# Designing a nanobody against a ubiquitin-like domain

The target is a ubiquitin-like domain-containing protein from Pancrustacea.

Target sequence: MSVYLMLRRMKITMFTDATESTKVSELKRIIQGLTKVEPDNQRLLTEDNRVMEDDCPLSDYGLTSATAKAQSPASLSLAFRMGKWRI

Starting nanobody, numbered sequentially along the chain: QVQLQESGGGLVQAGGSLRLSCAASGRDFILLLAGWYRQAPGKERELVATISSSGHPRYADSVRGRFTIARDNAKNTVYLQMNSLNPEDTAVYYCNAEVLDLGDLTMAEYWGQGTQVTVSS

Computed backbone of the complex, before any changes:
């Protein structure tokens, strides 16, 4: 069951898909591939600024195929540890 | 900018208790991992306790069972309850926190200025 995500950091937006059962830690590894930032230097927030925990599936945060659609993806904020988003 | 302010230190007799508070202030932030470190004269700063954003505590072996760390996210405050104090607990206690700035989505480490704890025999 696919979920479609818009990952927002400052002026940058990244789109990706996952499943309802994808763990937050797995999503951070996808983001690592996109950004070269290690998962330990990432934090993901829901649109209402809840901190998303590594061991939890996306569905724990209301991210489902019904709420995170290809034409209307769910928005998450992406924070990086200072000084870590370059090499 | 976020500032961390410790309070609750002081002089106490051995076997006594103190409660330290660390209040975070600033604009648009979330406290992530937070904790307490201490430094006695002539010694290196050492970890005392941490508490995750979800409330999971960890303790140095030397304080386990005597100290309890807690957080109140509504007040952006972290507490250290120190029981059964002994003279070896005498140190300056520093609050430390990882803070997520919601304005630029950047995480950074902050330190308080410290509060003195002195345990007399």
């Amino acid at each position: 069951m696919s979920v479609y995500l818009m990952l927002r950091r400052m002026k940058i937006t990244m789109f990706t898909d996952a499943t309802e059962s994808t763990k937050v830690s797995e999503l951070k590894r996808i983001i690592q591939g996109l950004t070269k930032v290690e998962p330990d230097n990432q934090r993901l927030l829901t649109e209402d600024n809840r901190v998303m925990e590594d061991d939890c599936p996306l569905s724990d945060y209301g991210l489902t195929s019904a709420t995170a659609k290809a034409q209307s993806p769910a928005s998450l904020s992406l924070a990086f540890r200072m000084g870590k988003w370059r090499i | 900018q976020v500032q961390l302010q410790e309070s609750g230190g002081g002089l106490v007799q051995a076997g006594g208790s103190l409660r330290l508070s660390c209040a975070a202030s600033g604009r648009d932030f979330i406290l992530l991992l937070a904790g307490w470190y201490r430094q006695a004269p002539g010694k290196e700063r050492e970890l005392v306790a941490t508490i995750s954003s979800s409330g999971h505590p960890r303790y140095a072996d030397s304080v386990r069972g005597r100290f309890t760390i807690a957080r109140d996210n509504a007040k952006n405050t972290v507490y250290l309850q120190m029981n059964s104090l002994n003279p070896e607990d005498t140190a300056v206690y520093y609050c430390n926190a990882e803070v997520l700035d919601l304005g630029d989505l950047t995480m950074a480490e902050y330190w308080g200025q410290g509060t003195q704890v002195t345990v007399s025999s």

All structures and changes in binding described here come from computer predictions, not laboratory measurements.

1. The first step mutates binder Ser53 to Ala, Leu105 to Glu and Thr106 to Val. Ser53, in the CDR2 loop, grazes target Val51 and Glu53. In CDR3, Leu105 lies against target Arg9, Ser77, Leu78 and Ala79, and Thr106 against target Met82 and Trp85. Predicted binding is much weaker, and no reliable complex emerges. Putting a charge into leucine's snug site is a plausible cause.

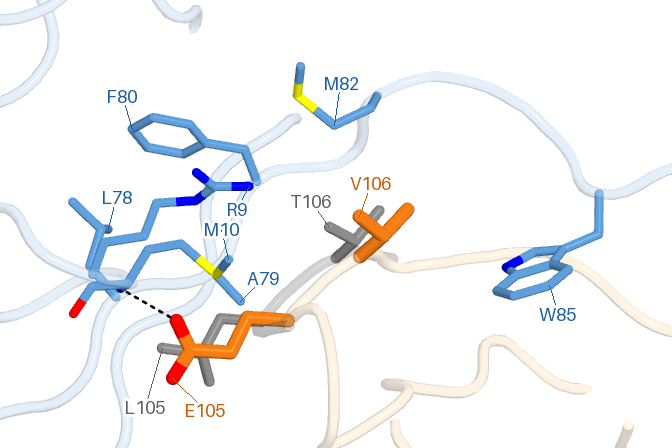
Leu105 to Glu and Thr106 to Val, with old side chains gray, new ones orange, and target residues including Arg9, Ala79 and Trp85 blue. The close-ups each come from a single predicted structure, whose polar contacts are dashed; the description keeps to bonds found in a majority of the models.

2. The starting design next takes Ile30 to Tyr, Leu100 to Asp and Asp104 to Glu. Ile30, in CDR1, brushes target Leu45, Asn49 and Val51. In CDR3, Leu100 covers target Arg43, Leu45 and Ala79, and Asp104 meets target Met10. The result is far weaker predicted binding, with no dependable placement. Aspartate may be a poor partner for that partly greasy patch.

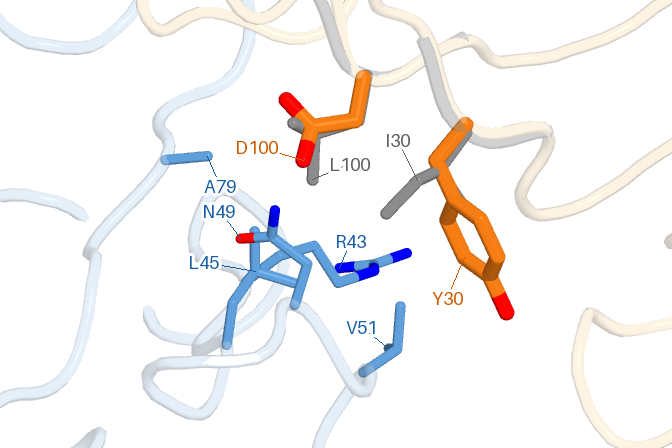
Leu100 to Asp and Ile30 to Tyr, overlaid on the earlier pose beside target Arg43, Leu45 and Asn49.

3. This step combines Glu98 to Ile, Leu102 to Phe and Leu105 to Gln, all in CDR3. Glu98 forms salt bridges with target Arg43 and Arg81, Leu102 skims target Leu45 and Asn49, and Leu105 adjoins target Ala79. Predicted binding is again much weaker, and the pose is uncertain. Losing the acid that faces the arginines probably contributes.

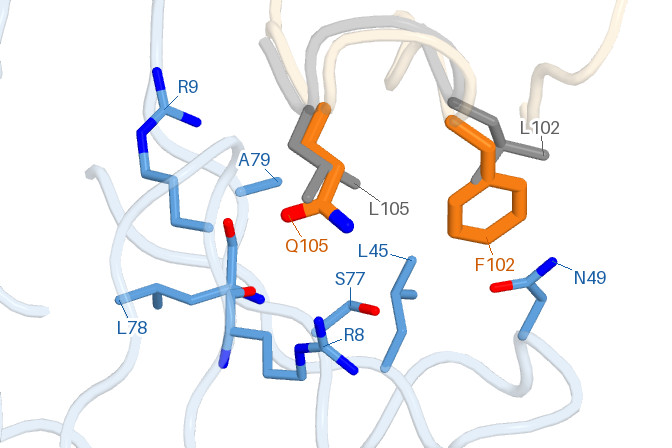
Leu105 to Gln and Leu102 to Phe, overlaid on the earlier pose beside target Arg9, Leu45 and Ala79.

4. The mutations are Ile30 to Asp, Ser54 to Tyr and Leu105 to Met. Ile30 lightly touches target Leu45, Ser54 just reaches target Glu53 from CDR2, and Leu105 rests on target Arg9 and Ala79. Predicted binding weakens sharply. With no trustworthy pose, contacts cannot show which mutation is responsible.

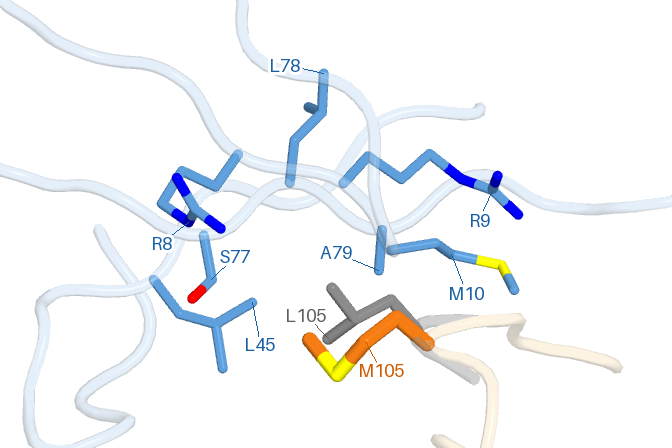
Leu105 to Met near target Arg9, Ser77, Leu78 and Ala79.

5. Next come Phe29 to Ile, Leu100 to Ile and Met107 to Phe. Phe29, in CDR1, has no lasting contact, while Leu100 covers the patch around target Leu45. Met107, in CDR3, nestles among target Asn41, Gln42, Arg43, Phe80 and Arg81. Predicted binding is stronger, and this becomes the best design so far. Phe107 keeps methionine's contacts, including backbone hydrogen bonds to target Phe80 and Met82, and adds target Ala79. Ile100 retains only target Leu45, while Ile30 settles onto target Leu45 and Asn49. The aromatic ring may fill its site better, though its contribution is not isolated.

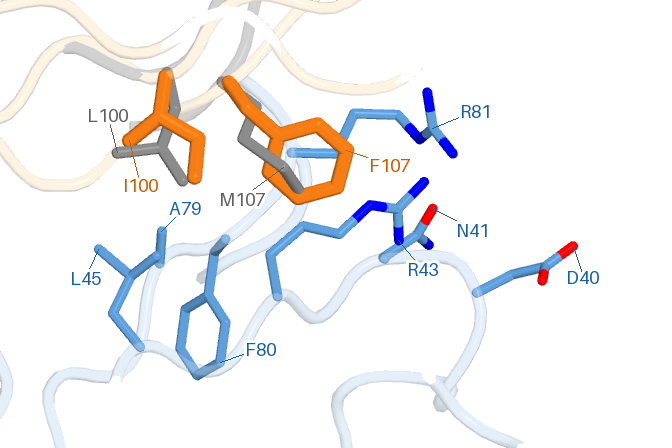
Met107 to Phe and Leu100 to Ile among target Arg43, Leu45, Ala79 and Arg81.

6. Building on step 5, the mutation is Tyr110 to His, at a CDR3 position that grazes target Met82. Predicted binding is about the same, so tyrosine stays. Histidine makes no persistent contact, suggesting a peripheral position.

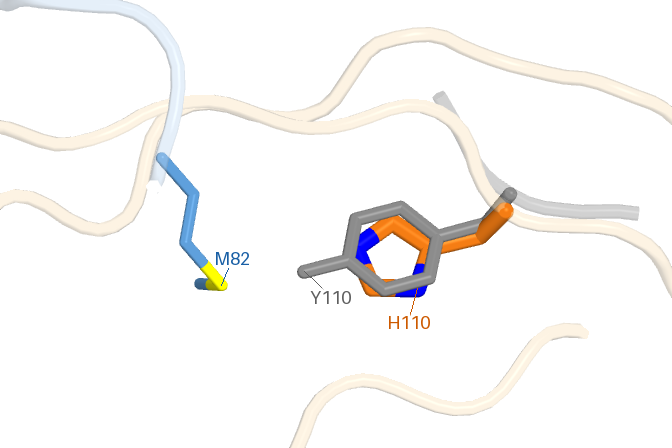
Tyr110 to His near target Met82.

7. This step makes Ser54 to Gln, Thr106 to Ile and Phe107 to Leu. Ser54 hydrogen-bonds to target Glu53, Thr106 leans on target Trp85, and Phe107 fills the site by target Arg43 and Arg81. Predicted binding hardly changes, and the mutations are dropped. Leu107 keeps the arginine contacts and backbone bonds but loses the other packing. Gln54 preserves its hydrogen bond, and Ile106 adds target Met82, so gains may offset losses.

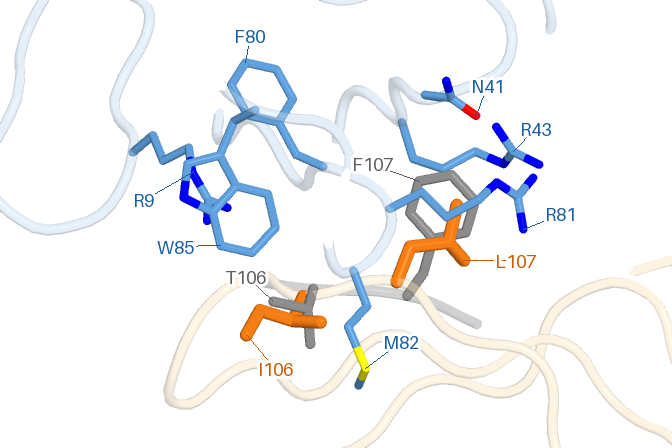
Phe107 to Leu and Thr106 to Ile with target Arg43, Arg81, Met82 and Trp85.

8. The binder receives Ile30 to Tyr, Leu32 to Phe and Ile100 to Gln. Ile30 and Ile100 share target Leu45, while Leu32, in CDR1, touches target Arg43 and Val51. Much weaker predicted binding follows, without a credible pose. Larger rings could crowd CDR1, and polar glutamine may suit target Leu45 poorly.

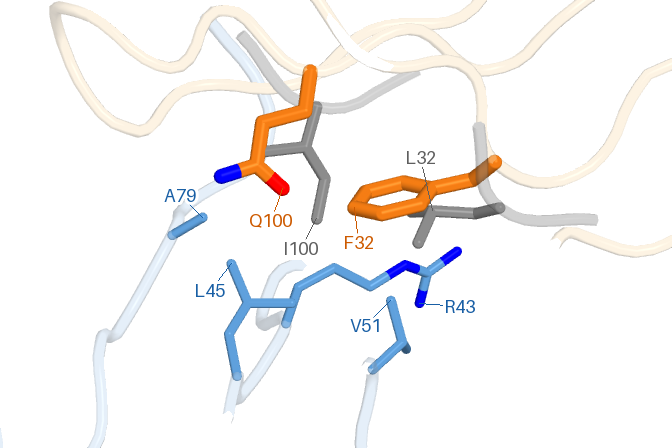
Leu32 to Phe and Ile100 to Gln near target Arg43, Leu45 and Val51.

9. Here the mutations are Ile30 to Val, Ser54 to Gly and Arg58 to Lys. Ile30 contacts target Leu45 and Asn49, Ser54 bonds to target Glu53, and Arg58 in CDR2 has no regular partner. Predicted binding holds level, leaving step 5 the best design so far. Val30 makes only glancing contact, and Gly54 reaches target Glu53 through its backbone. None of the original side chains seems essential.

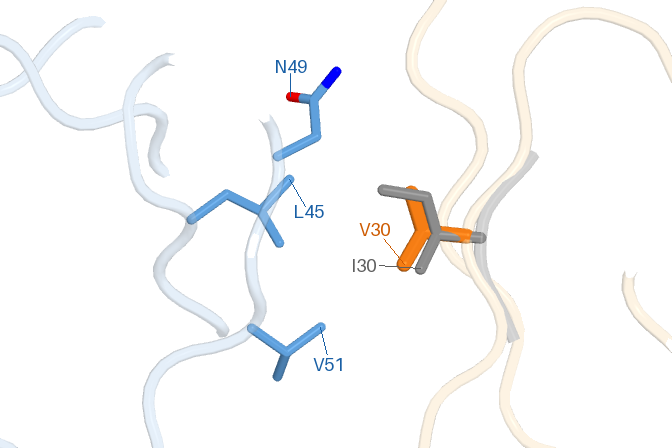
Ile30 to Val beside target Leu45, Asn49 and Val51.

10. A single mutation, Glu98 to Lys, reverses the charge paired with target Arg43 and Arg81. Predicted binding is weaker. The salt bridges vanish, lysine scarcely reaches either arginine, and binder Ile30 and Ile100 lose target Leu45. This positive patch appears to prefer an acidic partner.

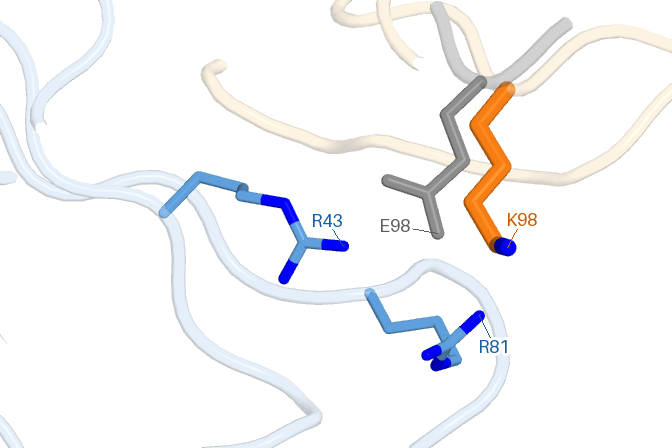
Glu98 to Lys opposite target Arg43 and Arg81.

11. This step joins Ser52 to Gly, Ser53 to Leu and Glu98 to Ile. Ser52 brushes target Glu53, Ser53 bonds to it and touches target Val51, and Glu98 pairs with the target arginines. Predicted binding becomes far weaker, and the binder cannot be placed reliably. Removing polar partners from both CDR2 and CDR3 is a likely reason.

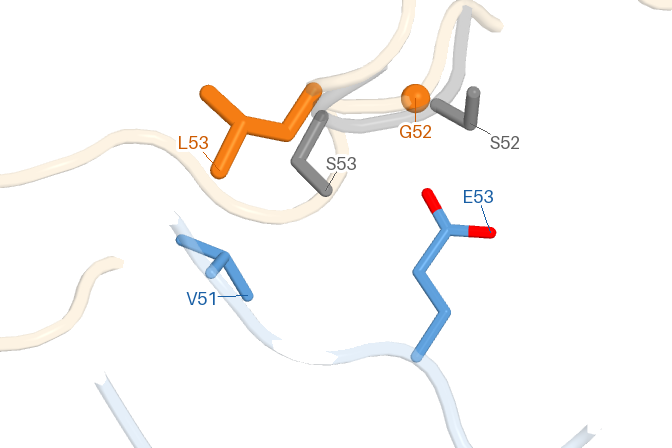
Ser53 to Leu and Ser52 to Gly, overlaid on the earlier pose beside target Val51 and Glu53.

12. The next mutations are Ile30 to Ser, Leu105 to Tyr and Ala108 to Leu. Ile30 meets target Leu45 and Asn49, Leu105 sits against target Arg9, Met10 and Ala79, and Ala108 touches target Met82. Predicted binding comes out weaker. Ser30 loses contact, Tyr105 trades packing on target Arg9 and Met10 for Ser77 and Leu78, and Leu108 keeps its partner. The lost packing may explain the decline.

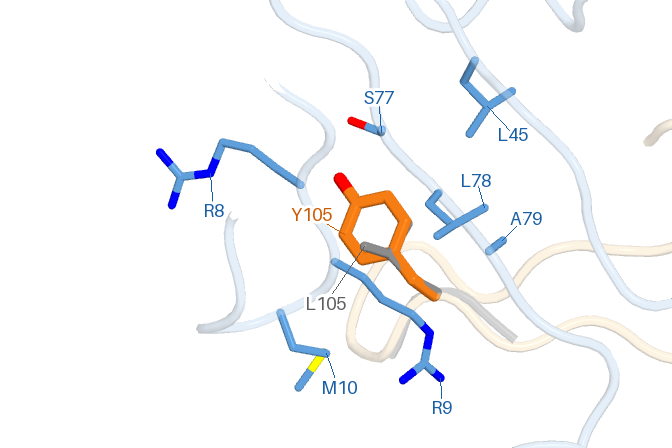
Leu105 to Tyr among target Arg9, Met10, Ser77 and Leu78.

13. Ser54 to Lys, Leu105 to Phe and Phe107 to Ala alter residues facing target Glu53, Met10 and Arg43, respectively. Predicted binding is much weaker. Lys54 loses serine's hydrogen bond, while Phe105 preserves leucine's contacts. Ala107 keeps its backbone bonds but packs only against target Arg81. Emptying the ring's site is probably costly, even with the backbone still paired.

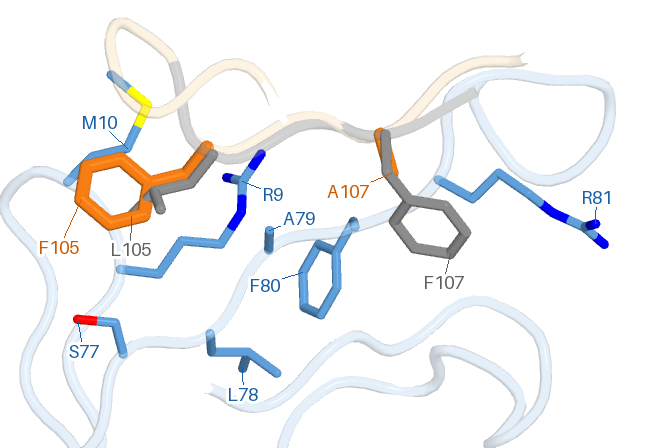
Leu105 to Phe and Phe107 to Ala with target Arg9, Met10, Phe80 and Arg81.

14. This step makes Ser53 to Asn, Leu105 to Lys and Phe107 to Tyr, at residues touching target Glu53, Arg9 and Arg43, respectively. Predicted binding weakens. Tyr107 keeps the ring's packing and adds hydrogen bonds to target Arg43 and the backbone of Asp40, Asn41 and Gln42. However, Asn53 loses serine's hydrogen bond, and Lys105 brings positive charge beside target Arg9. Those costs may outweigh the new bonds, which must also replace bonds to water.

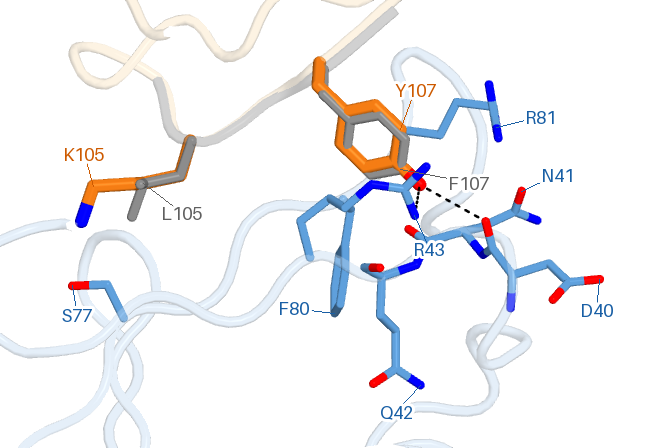
Phe107 to Tyr and Leu105 to Lys with target Asp40, Asn41, Gln42 and Arg43.

15. Leu32 to Ser shortens a side chain resting on target Arg43 and Val51. Predicted binding is stronger, making this the best design so far. Ser32 only grazes target Val51, but binder Ile100 now packs against both of leucine's former partners. The smaller residue may give CDR3 room to settle. The gain comes even though Glu98 loses its salt bridge to target Arg81 and Ile30 leaves target Leu45.

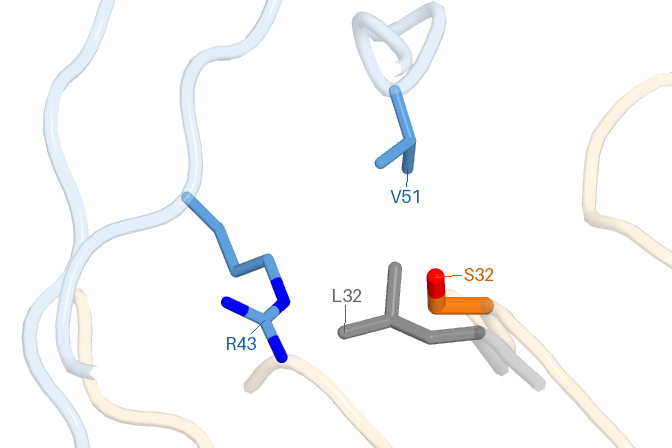
Leu32 to Ser beside target Arg43 and Val51.

16. The step 15 design takes Ser54 to Arg, Leu102 to Asn and Phe107 to Asp, at residues contacting target Glu53, Asn49 and Arg43, respectively. Predicted binding is far weaker. Asp107 forms salt bridges with target Arg43 and Arg81 but sheds most of the ring's packing. Arg54 pairs with target Asp60 while approaching the like-charged target Arg50, and Asn102 makes little contact. The new salt bridges apparently cannot repay the lost packing and possible repulsion.

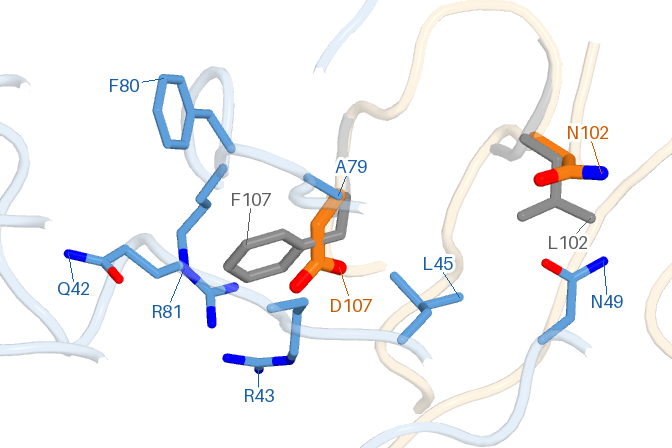
Phe107 to Asp and Leu102 to Asn with target Arg43, Asn49 and Arg81.

17. Ser54 to Gly changes a residue that bonds to target Glu53 through both side chain and backbone. Predicted binding is essentially unchanged, and serine stays. The backbone bond survives and binder Ser52 gains a hydrogen bond to the same glutamate, perhaps compensating.

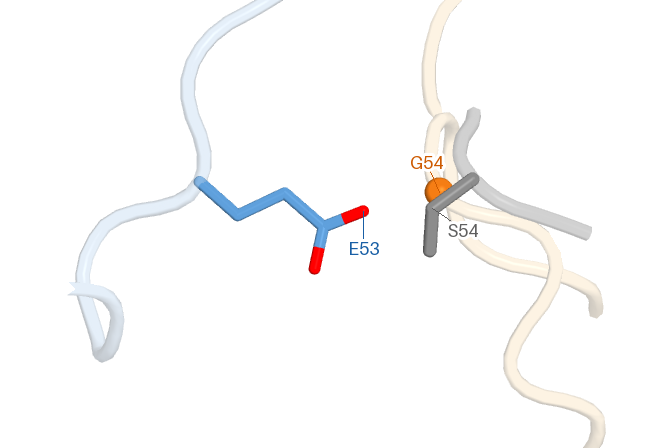
Ser54 to Gly beside target Glu53.

18. The mutations are Ile30 to Asn, Ser53 to Ile and Leu105 to Trp, at residues touching target Asn49, Glu53 and Met10, respectively. Weaker predicted binding results. Asn30 bonds to the backbone of target Asn49, Ile53 bonds to target Glu53 through its own backbone, and Trp105 adds target Leu45 and Ser77. These contacts do not readily explain the loss.

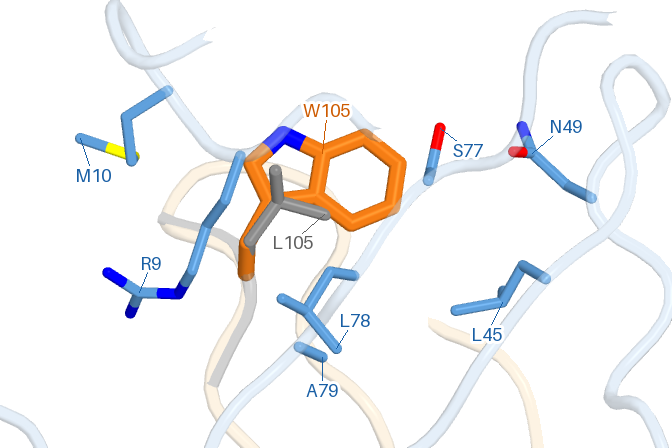
Leu105 to Trp among target Arg9, Met10, Leu45 and Ser77.

19. His56 to Arg changes a CDR2 residue with no stable target contact. Predicted binding remains similar, so histidine stays. Arginine only brushes target Glu53, probably too lightly for the opposite charges to help.

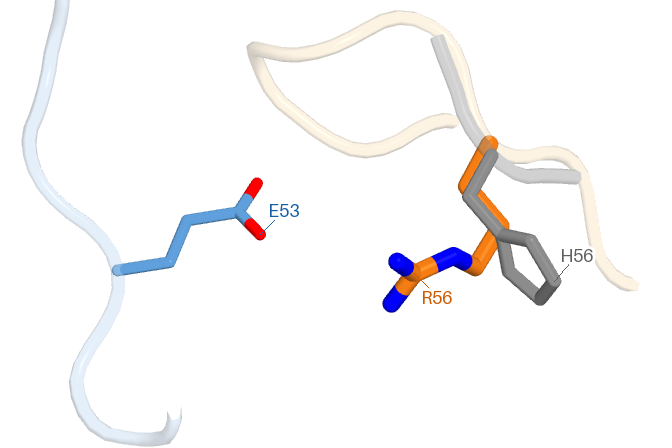
His56 to Arg near target Glu53.

The best design overall comes from step 15 and carries Phe29 to Ile, Leu32 to Ser, Leu100 to Ile and Met107 to Phe. Its interface is confidently modelled, and its predicted binding is much stronger than the starting design's.

Final sequence: QVQLQESGGGLVQAGGSLRLSCAASGRDIILSLAGWYRQAPGKERELVATISSSGHPRYADSVRGRFTIARDNAKNTVYLQMNSLNPEDTAVYYCNAEVIDLGDLTFAEYWGQGTQVTVSS

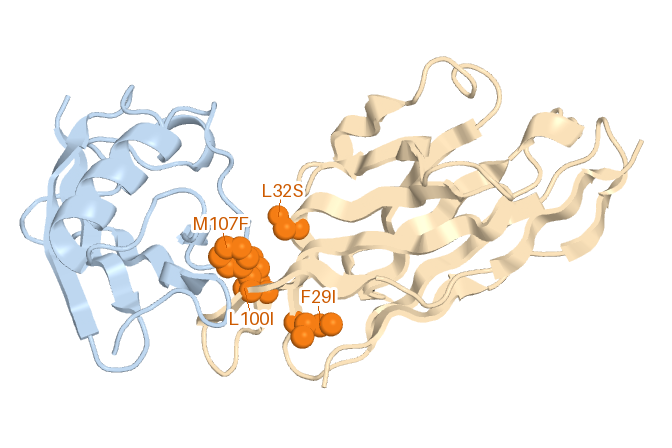
The final complex, with the target pale blue, the binder pale orange and the mutated side chains as orange spheres.

The predictions favor an interface carried by CDR3, with the backbone of binder positions 105 and 107 paired to target Phe80, and 107 also to target Met82. They favor a sizeable hydrophobic side chain at 107, such as phenylalanine, along with isoleucine at 100 over target Leu45 and glutamate at 98 opposite target Arg43. Leucine at 105 and serine at 53 are the safest choices: every design replacing either has weaker predicted binding, although neither is mutated alone. Small serine is preferred to leucine at binder position 32, while 54, 56 and 110 tolerate some change.

The predictions argue against a positive charge at 98. Less certainly, because the mutations come in groups, they also disfavor alanine or aspartate at 107, polar residues at 100, and aromatic bulk at 30 and 32. They favor keeping the hydrophobic fit over trading it for extra salt bridges.